Substitutions in a helical minibinder against RPABC1

The starting design was an 82-residue helical minibinder, modelled with its second helix lying across the target's strands and loops, and its N-terminal tail and first helix alongside. The target was RPABC1, a subunit shared by DNA-directed RNA polymerases I, II and III, from the spider Araneus ventricosus. No binding measurements enter this account, and every structure and effect is a prediction.

Target sequence: MNDEAECKKLWRIRRTVMQMCHDRGYVVTKKELDETLEEFKEKFGDKPSQKQPVRSDLNVLVAHNDDPTDLMFVFFLDEDKVGIKEIRTLRRQMLEKNVFKAIMVIKNTMTSQAKQSVADMAPKYILEYFRDLELIVNITDHELVPEHVLLKPEEQAELLNR

Starting binder sequence: NIFVDRMEKTPRQIERAFRRGTAPPPDLLGKANRLMIAMELNRDKLYEEGLPDQIALMKRVAEAHAEMKRIAKEIEAAIAAQ

A model of the two together, with the target as the first chain:
Amino acid sequence: MNDEAECKKLWRIRRTVMQMCHDRGYVVTKKELDETLEEFKEKFGDKPSQKQPVRSDLNVLVAHNDDPTDLMFVFFLDEDKVGIKEIRTLRRQMLEKNVFKAIMVIKNTMTSQAKQSVADMAPKYILEYFRDLELIVNITDHELVPEHVLLKPEEQAELLNR
Amino acid sequence: NIFVDRMEKTPRQIERAFRRGTAPPPDLLGKANRLMIAMELNRDKLYEEGLPDQIALMKRVAEAHAEMKRIAKEIEAAIAAQ
């Protein structure tokens, strides 16, 4: 995949994640939701093959609208296959800021050891993960909906009442 | 702004829990630190957007941040004193 296509892919994935955070009740500004590809390129770069950006440059930390002490990390992982070493690094970052929730955006897959490590951190630390492919799909088209991208019942009801 | 209202209210709730001893001081300090992070995130977003009433909102967030910091220092001192 060339740099232009990869940059556009990363922009779409990040935009989908920011929309998901907003739909879950996290504070995301209109400017963040409506970020254009050009704005993304200016902020992060347009040469991912040259590490401009690396995926971890796209990380965010968001606070919940209903409870500002409820923080969530979004981690974009650079590895094609995420191992236990990467999970340990994320756990340390979460511990340092007293953040107990995170979403991981991964290129493809995780090792069995990494998956078990994530499962073992529950219920104190809740780490969800989504593959790039799962986040490219437009949720409004209803062609494919990853199990981690569903609206809460009250959010769905509110949307339908508009 | 409901989110800013909550940022102003939550330091008072943390302080009350600390004064009344209804929650462990380390848990309250963790909450205070997360709230200050949320305030810093919100302040940066308000500054970048440049909205007409943003200055008033930023001032409210800054005042709430200062109050939470004072309370957090008291909680830290209490933890250190045991």

The binder's Phe3, Met7, Leu35 and Ala38 gathered around the target's Pro68, with Arg6 and Arg34 hydrogen bonding to the backbone of the same loop. Farther along, the binder's Lys45 and Glu49 met the target near Thr29. Each variant was compared with the baseline, the best design up to that point.

The first variant combined K31M, L35F and E49H. The binder's Lys31 had rested on the target's Thr69, Leu35 on Pro68 and Thr69, and Glu49 had hydrogen bonded to Thr29. The predicted effect was strongly negative, and no reliable pose emerged. A bulky ring may have crowded the loop, or the hydrogen bond may have been missed, but these causes could not be separated.

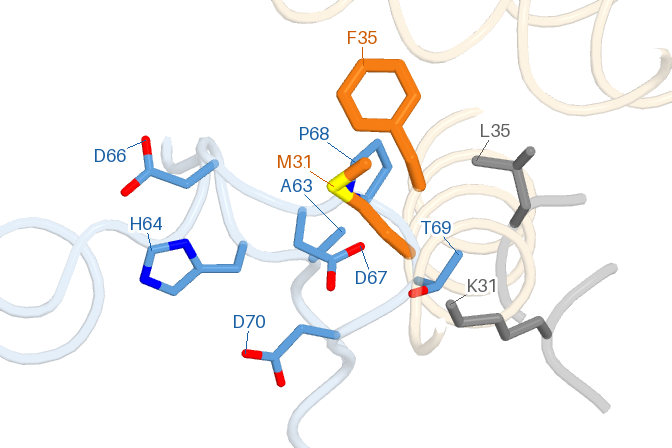
L35F and K31M laid onto the earlier pose near the target's Pro68 and Thr69, with old side chains gray, new ones orange and target residues blue. In every panel, a dashed line is a polar contact in that particular model; the text goes by what most predictions agree on, which may be fewer bonds.

K45T came next, on its own. The binder's lysine had formed a salt bridge with the target's Glu32, hydrogen bonded to the backbone of Val27 and leaned on Thr29. The predicted effect was sharply negative, leaving the binder's placement uncertain. Threonine is short and uncharged, so it probably could not replace lysine's reach toward the acidic Glu32.

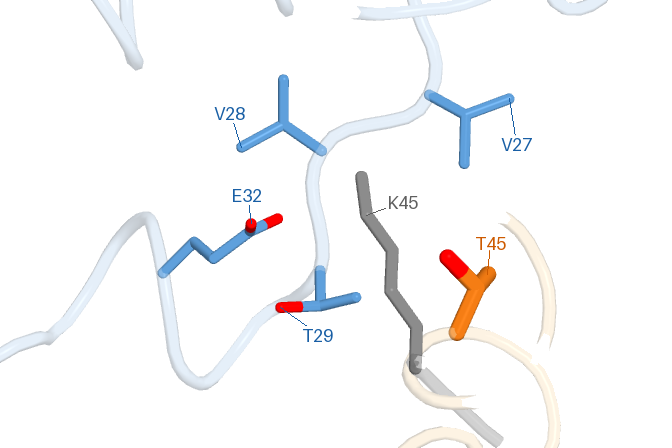
K45T beside the target's Val27, Thr29 and Glu32.

I37V and E49K altered the isoleucine lying against the target's Leu71 and Lys97 and the glutamate bonded to Thr29. Together they had a negative predicted effect, with no dependable pose. Valine offers less hydrophobic surface, and a lysine at 49 would bring positive charge near the target's Lys30 and Lys31, so either could have hurt.

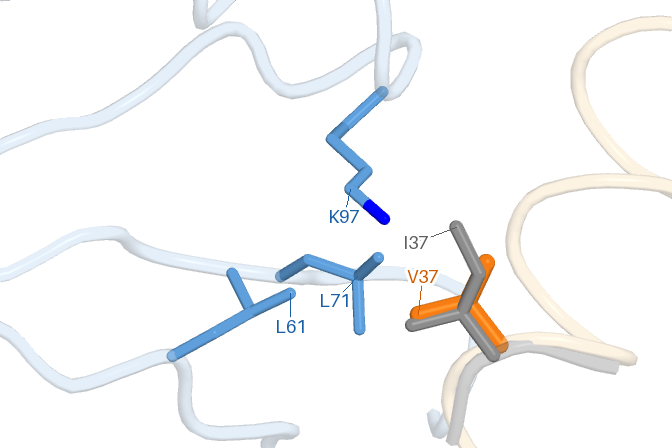
I37V with the target's Leu61, Leu71 and Lys97.

A38G was paired with E48M. The binder's Ala38 had sat against the target's Pro68, while Glu48 only grazed the target's Lys31. The predicted effect was negative. Gly38 merely brushed Ala63, Pro68 and Leu71, and Met48 stayed peripheral. The binder's Arg6 lost its hydrogen bond and Ile37 left Lys97, while Lys45 shifted its packing from Glu32 to Val27. Glycine may have loosened both the fit and the helix, though it was not tested alone.

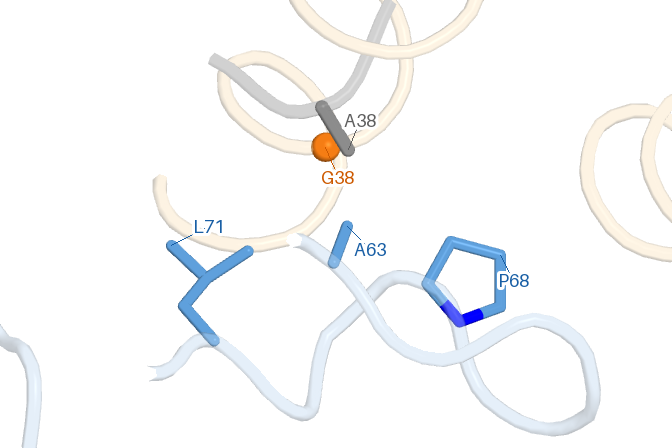
A38G near the target's Ala63, Pro68 and Leu71.

Another variant brought together F3Y, T10N and I37N. The binder's Phe3 had covered the target's Val27, Asn65 and Pro68, Thr10 had skimmed Pro68 and Thr69, and Ile37 had contacted Leu71 and Lys97. A large negative effect was predicted, and the complex could not be modelled with confidence. Placing polar asparagine against Leu71 was one plausible cost.

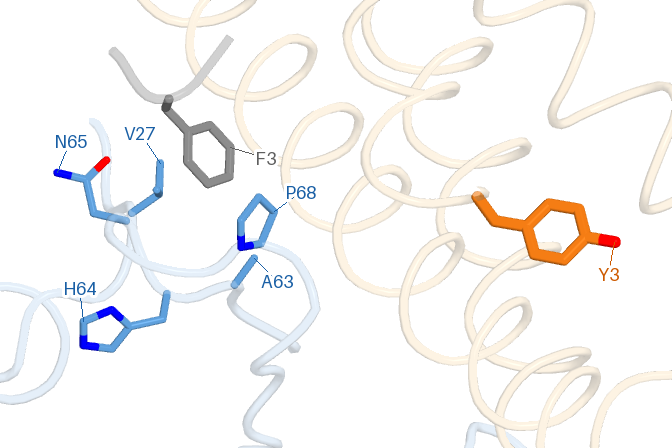
F3Y laid onto the earlier pose beside the target's Val27, Asn65 and Pro68.

L35H changed only the leucine resting on the target's Pro68 and Thr69. Its predicted effect was strongly negative, with no trustworthy binding position. Proline presents a nonpolar ring that suits an aliphatic partner, and the flat, more polar histidine probably fitted it poorly.

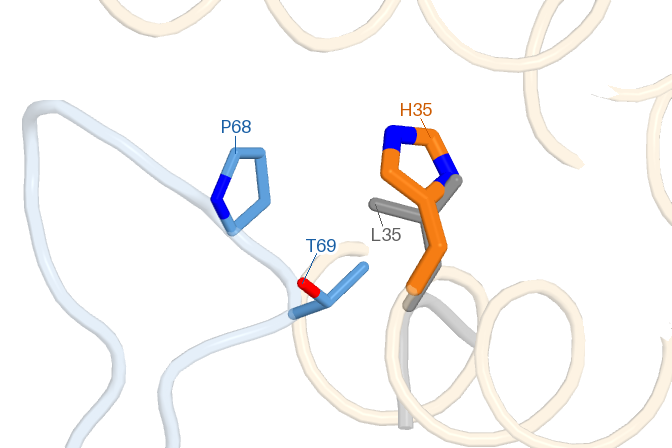
L35H next to the target's Pro68 and Thr69.

R34I, E48A and E49P were then made together. The binder's Arg34 had hydrogen bonded to the target's Thr69 backbone and lain along Leu71 and Asn98, Glu48 had been at the fringe, and Glu49 had bonded to Thr29. The prediction was heavily negative, and the binder found no clear placement. Neither isoleucine nor proline could supply those side-chain hydrogen bonds, and proline may also have distorted the helix.

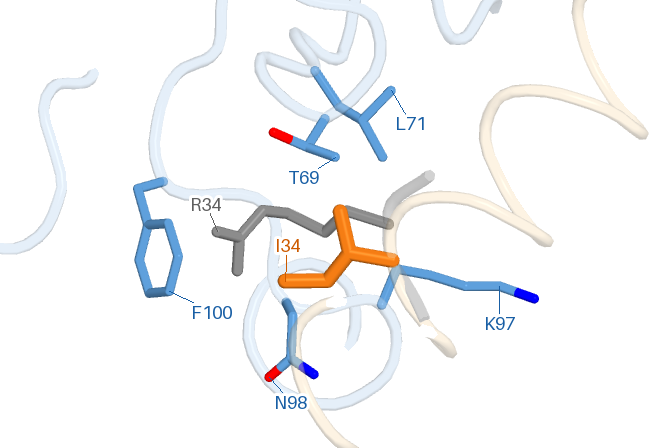
R34I among the target's Thr69, Leu71, Lys97, Asn98 and Phe100.

In the variant with M7L and D44N, the replaced methionine had touched the target's Pro68, and the aspartate had made no lasting target contact. The predicted effect was strongly positive, and both substitutions entered the baseline. Leu7 still met Pro68, and Asn44 stayed out of contact. The binder's Lys45 now lay against Val27, giving up its backbone hydrogen bond there and its packing on Glu32 but keeping the salt bridge. Less flexible leucine may have suited the proline, or removing a negative charge may have helped near Glu32; the contacts did not settle it.

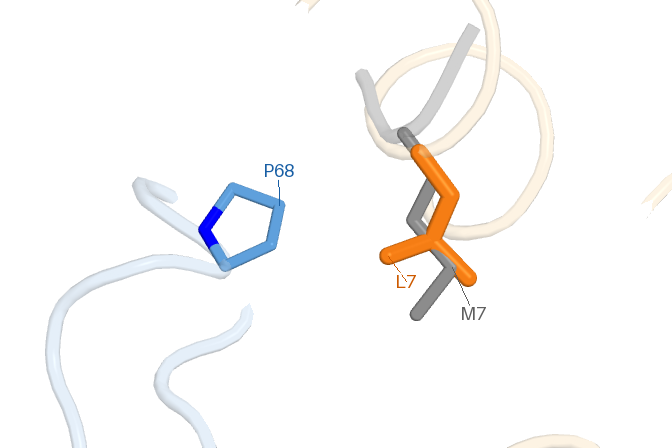
M7L against the target's Pro68.

G30V and R34V followed. The binder's Gly30 had only just reached the target's Asn98, while Arg34 now hydrogen bonded to the backbones of Thr69 and Asn98. This pair had a negative predicted effect. Val30 gained contact with Asn98, and Val34 still touched Thr69, Leu71 and Asn98, but the hydrogen bonds were gone. That suggested packing alone could not replace arginine's polar tip.

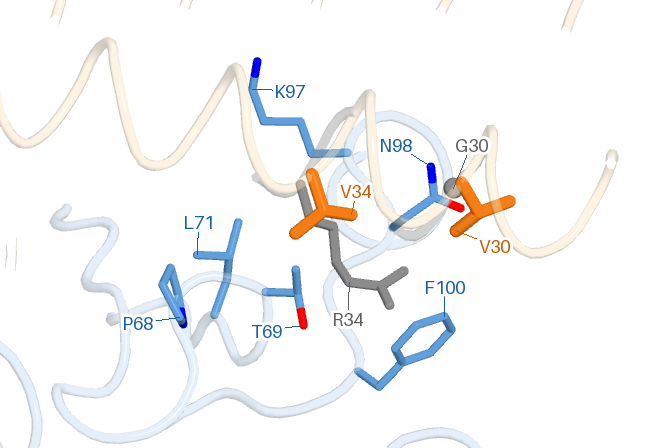
R34V and G30V near the target's Thr69, Leu71 and Asn98.

R6W and E49A replaced an arginine that bonded to the target's Asn65 backbone and touched Asp66 and Pro68, and a glutamate that rested on Thr29. The predicted effect was steeply negative, and the pose became unreliable. Tryptophan may have been a poor match for the acidic loop, while alanine would offer Thr29 little.

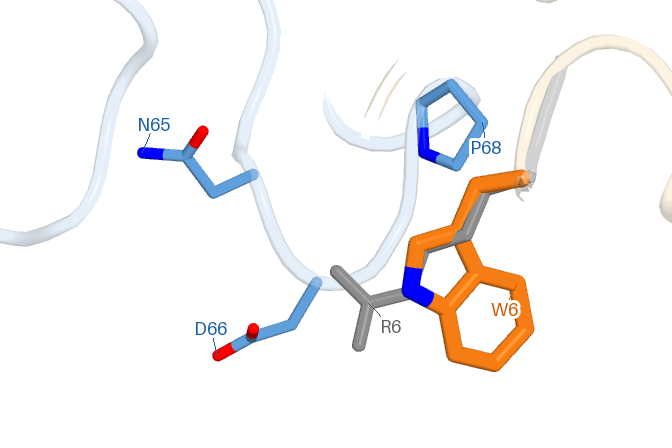
R6W by the target's Asn65, Asp66 and Pro68.

F3M, L41M and K45N spanned the interface. The binder's Phe3 had lain on the target's Val27, Asn65 and Pro68, Leu41 on Leu61 and Val62, and Lys45 had paired with Glu32. The modelled effect was strongly negative, without a convincing pose. As with threonine, a short neutral residue at 45 would forfeit the salt bridge, although the methionines may have contributed.

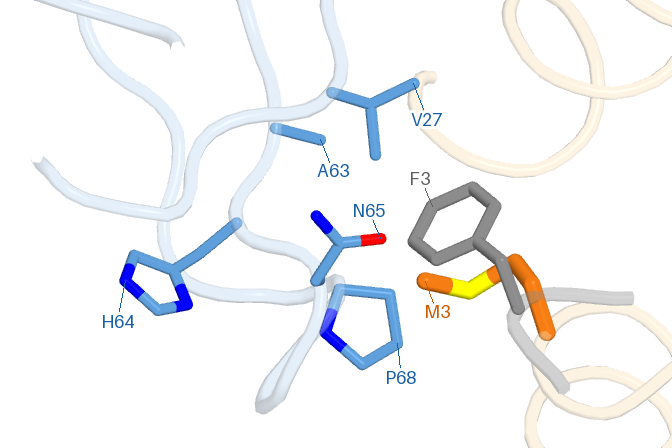
F3M near the target's Val27, Asn65 and Pro68.

F3Y appeared again, with L7R and I37A. The binder's Phe3 and Leu7 had shared the target's Pro68, and Ile37 had met Leu71 and Lys97. A large negative effect was predicted, and no placement could be trusted. Arginine would put a charge beside the proline and alanine would cover less of Leu71, so tyrosine's own role remained unknown.

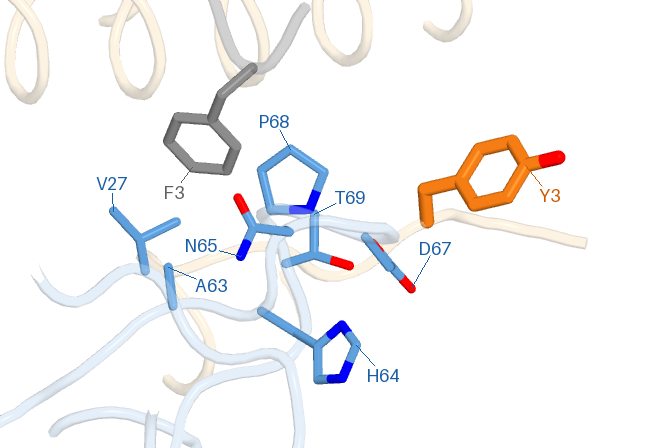
F3Y laid onto the earlier pose, with the target's Val27, Asn65 and Pro68.

P25L changed a proline near the start of the binder's second helix that had no steady contact with the target. The predicted effect was positive, and it joined the baseline. Leu25 made no steady contact either, so the interface did not explain the gain. An effect on the binder's own fold was possible.

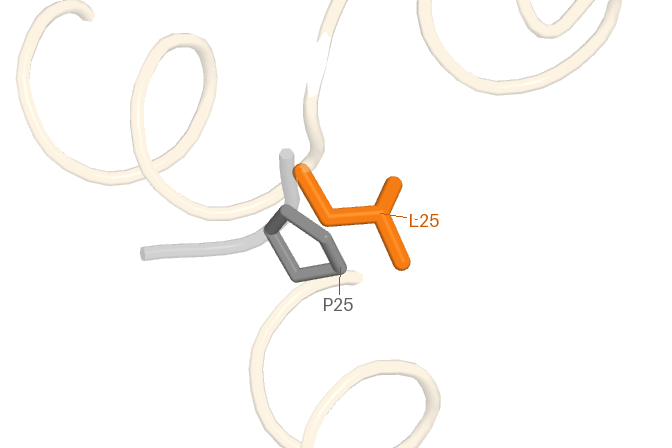
P25L, with no target residue close enough to be drawn.

F3S was combined with Y47K and Q54H. Only Phe3 had consistently touched the target, at Val27, Asn65 and Pro68. The predicted effect was positive, and all three were carried forward. The binder's Ser3 and Asn1 made backbone hydrogen bonds to Asn65, and Ile2 and Asn42 took up contact with Val27. Meanwhile Arg6 lost its bond to Asn65, Leu35 left Thr69 and Lys45 stopped packing against Val27. A smaller residue may have let the tail settle against the loop, though Lys47 and His54, both out of contact, could have helped indirectly.

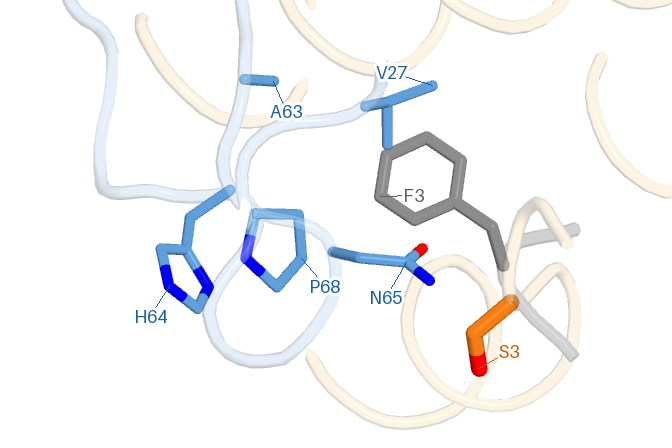
F3S beside the target's Val27, Asn65 and Pro68.

L7M, L35Y and A38I each replaced a binder residue touching the target's Pro68. Their predicted effect was strongly negative, and no secure pose remained. Tyrosine and isoleucine probably overfilled the space around the proline, and restoring methionine may have undone part of an earlier gain.

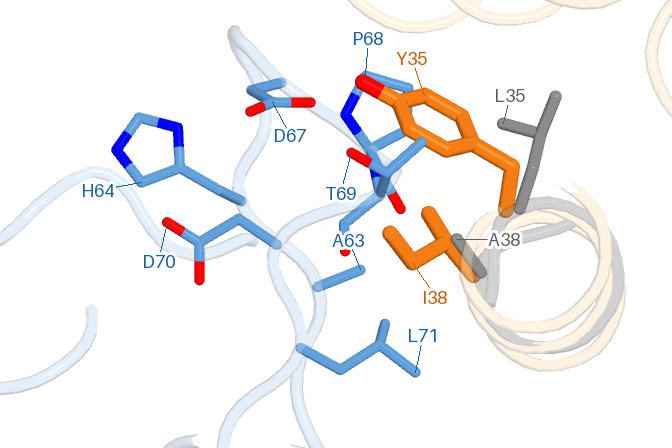
A38I and L35Y laid onto the earlier pose around the target's Pro68, Thr69 and Leu71.

The best design overall carried F3S, M7L, P25L, D44N, Y47K and Q54H. Its predicted improvement over the start was large, and its interface was modelled with confidence.

Final binder sequence: NISVDRLEKTPRQIERAFRRGTAPLPDLLGKANRLMIAMELNRNKLKEEGLPDHIALMKRVAEAHAEMKRIAKEIEAAIAAQ

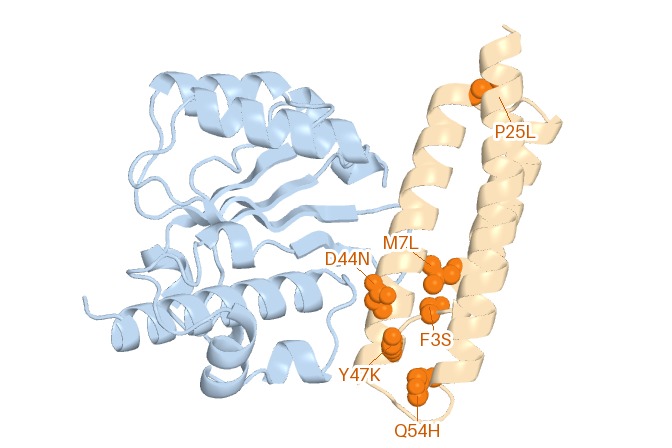
The final complex, with the target pale blue, the binder pale orange and side chains that differ from the start shown as orange spheres.

For this target, the predictions favored a compact nonpolar patch around Pro68, built from the binder's Leu7, Leu35 and Ala38, with Ile37 against the target's Leu71 and Lys97 and Leu41 against Leu61 and Val62. Long charged binder residues flanked it: Arg6 by Asp66, Arg34 bonding to the Thr69 backbone, Lys45 pairing with Glu32, and Glu49 bonding to Thr29 and the backbone of Lys30 and Lys31. Position 3 accepted a small residue, with the tail's backbone engaging Asn65.

The clearest things to avoid, each tested alone, were histidine at 35 and a short neutral threonine at 45. Combined substitutions also argued, less directly, against bulky rings at 6 or 35, smaller or polar residues at 37, glycine or a larger residue at 38, and giving up the hydrogen bonding side chains at 34 and 49.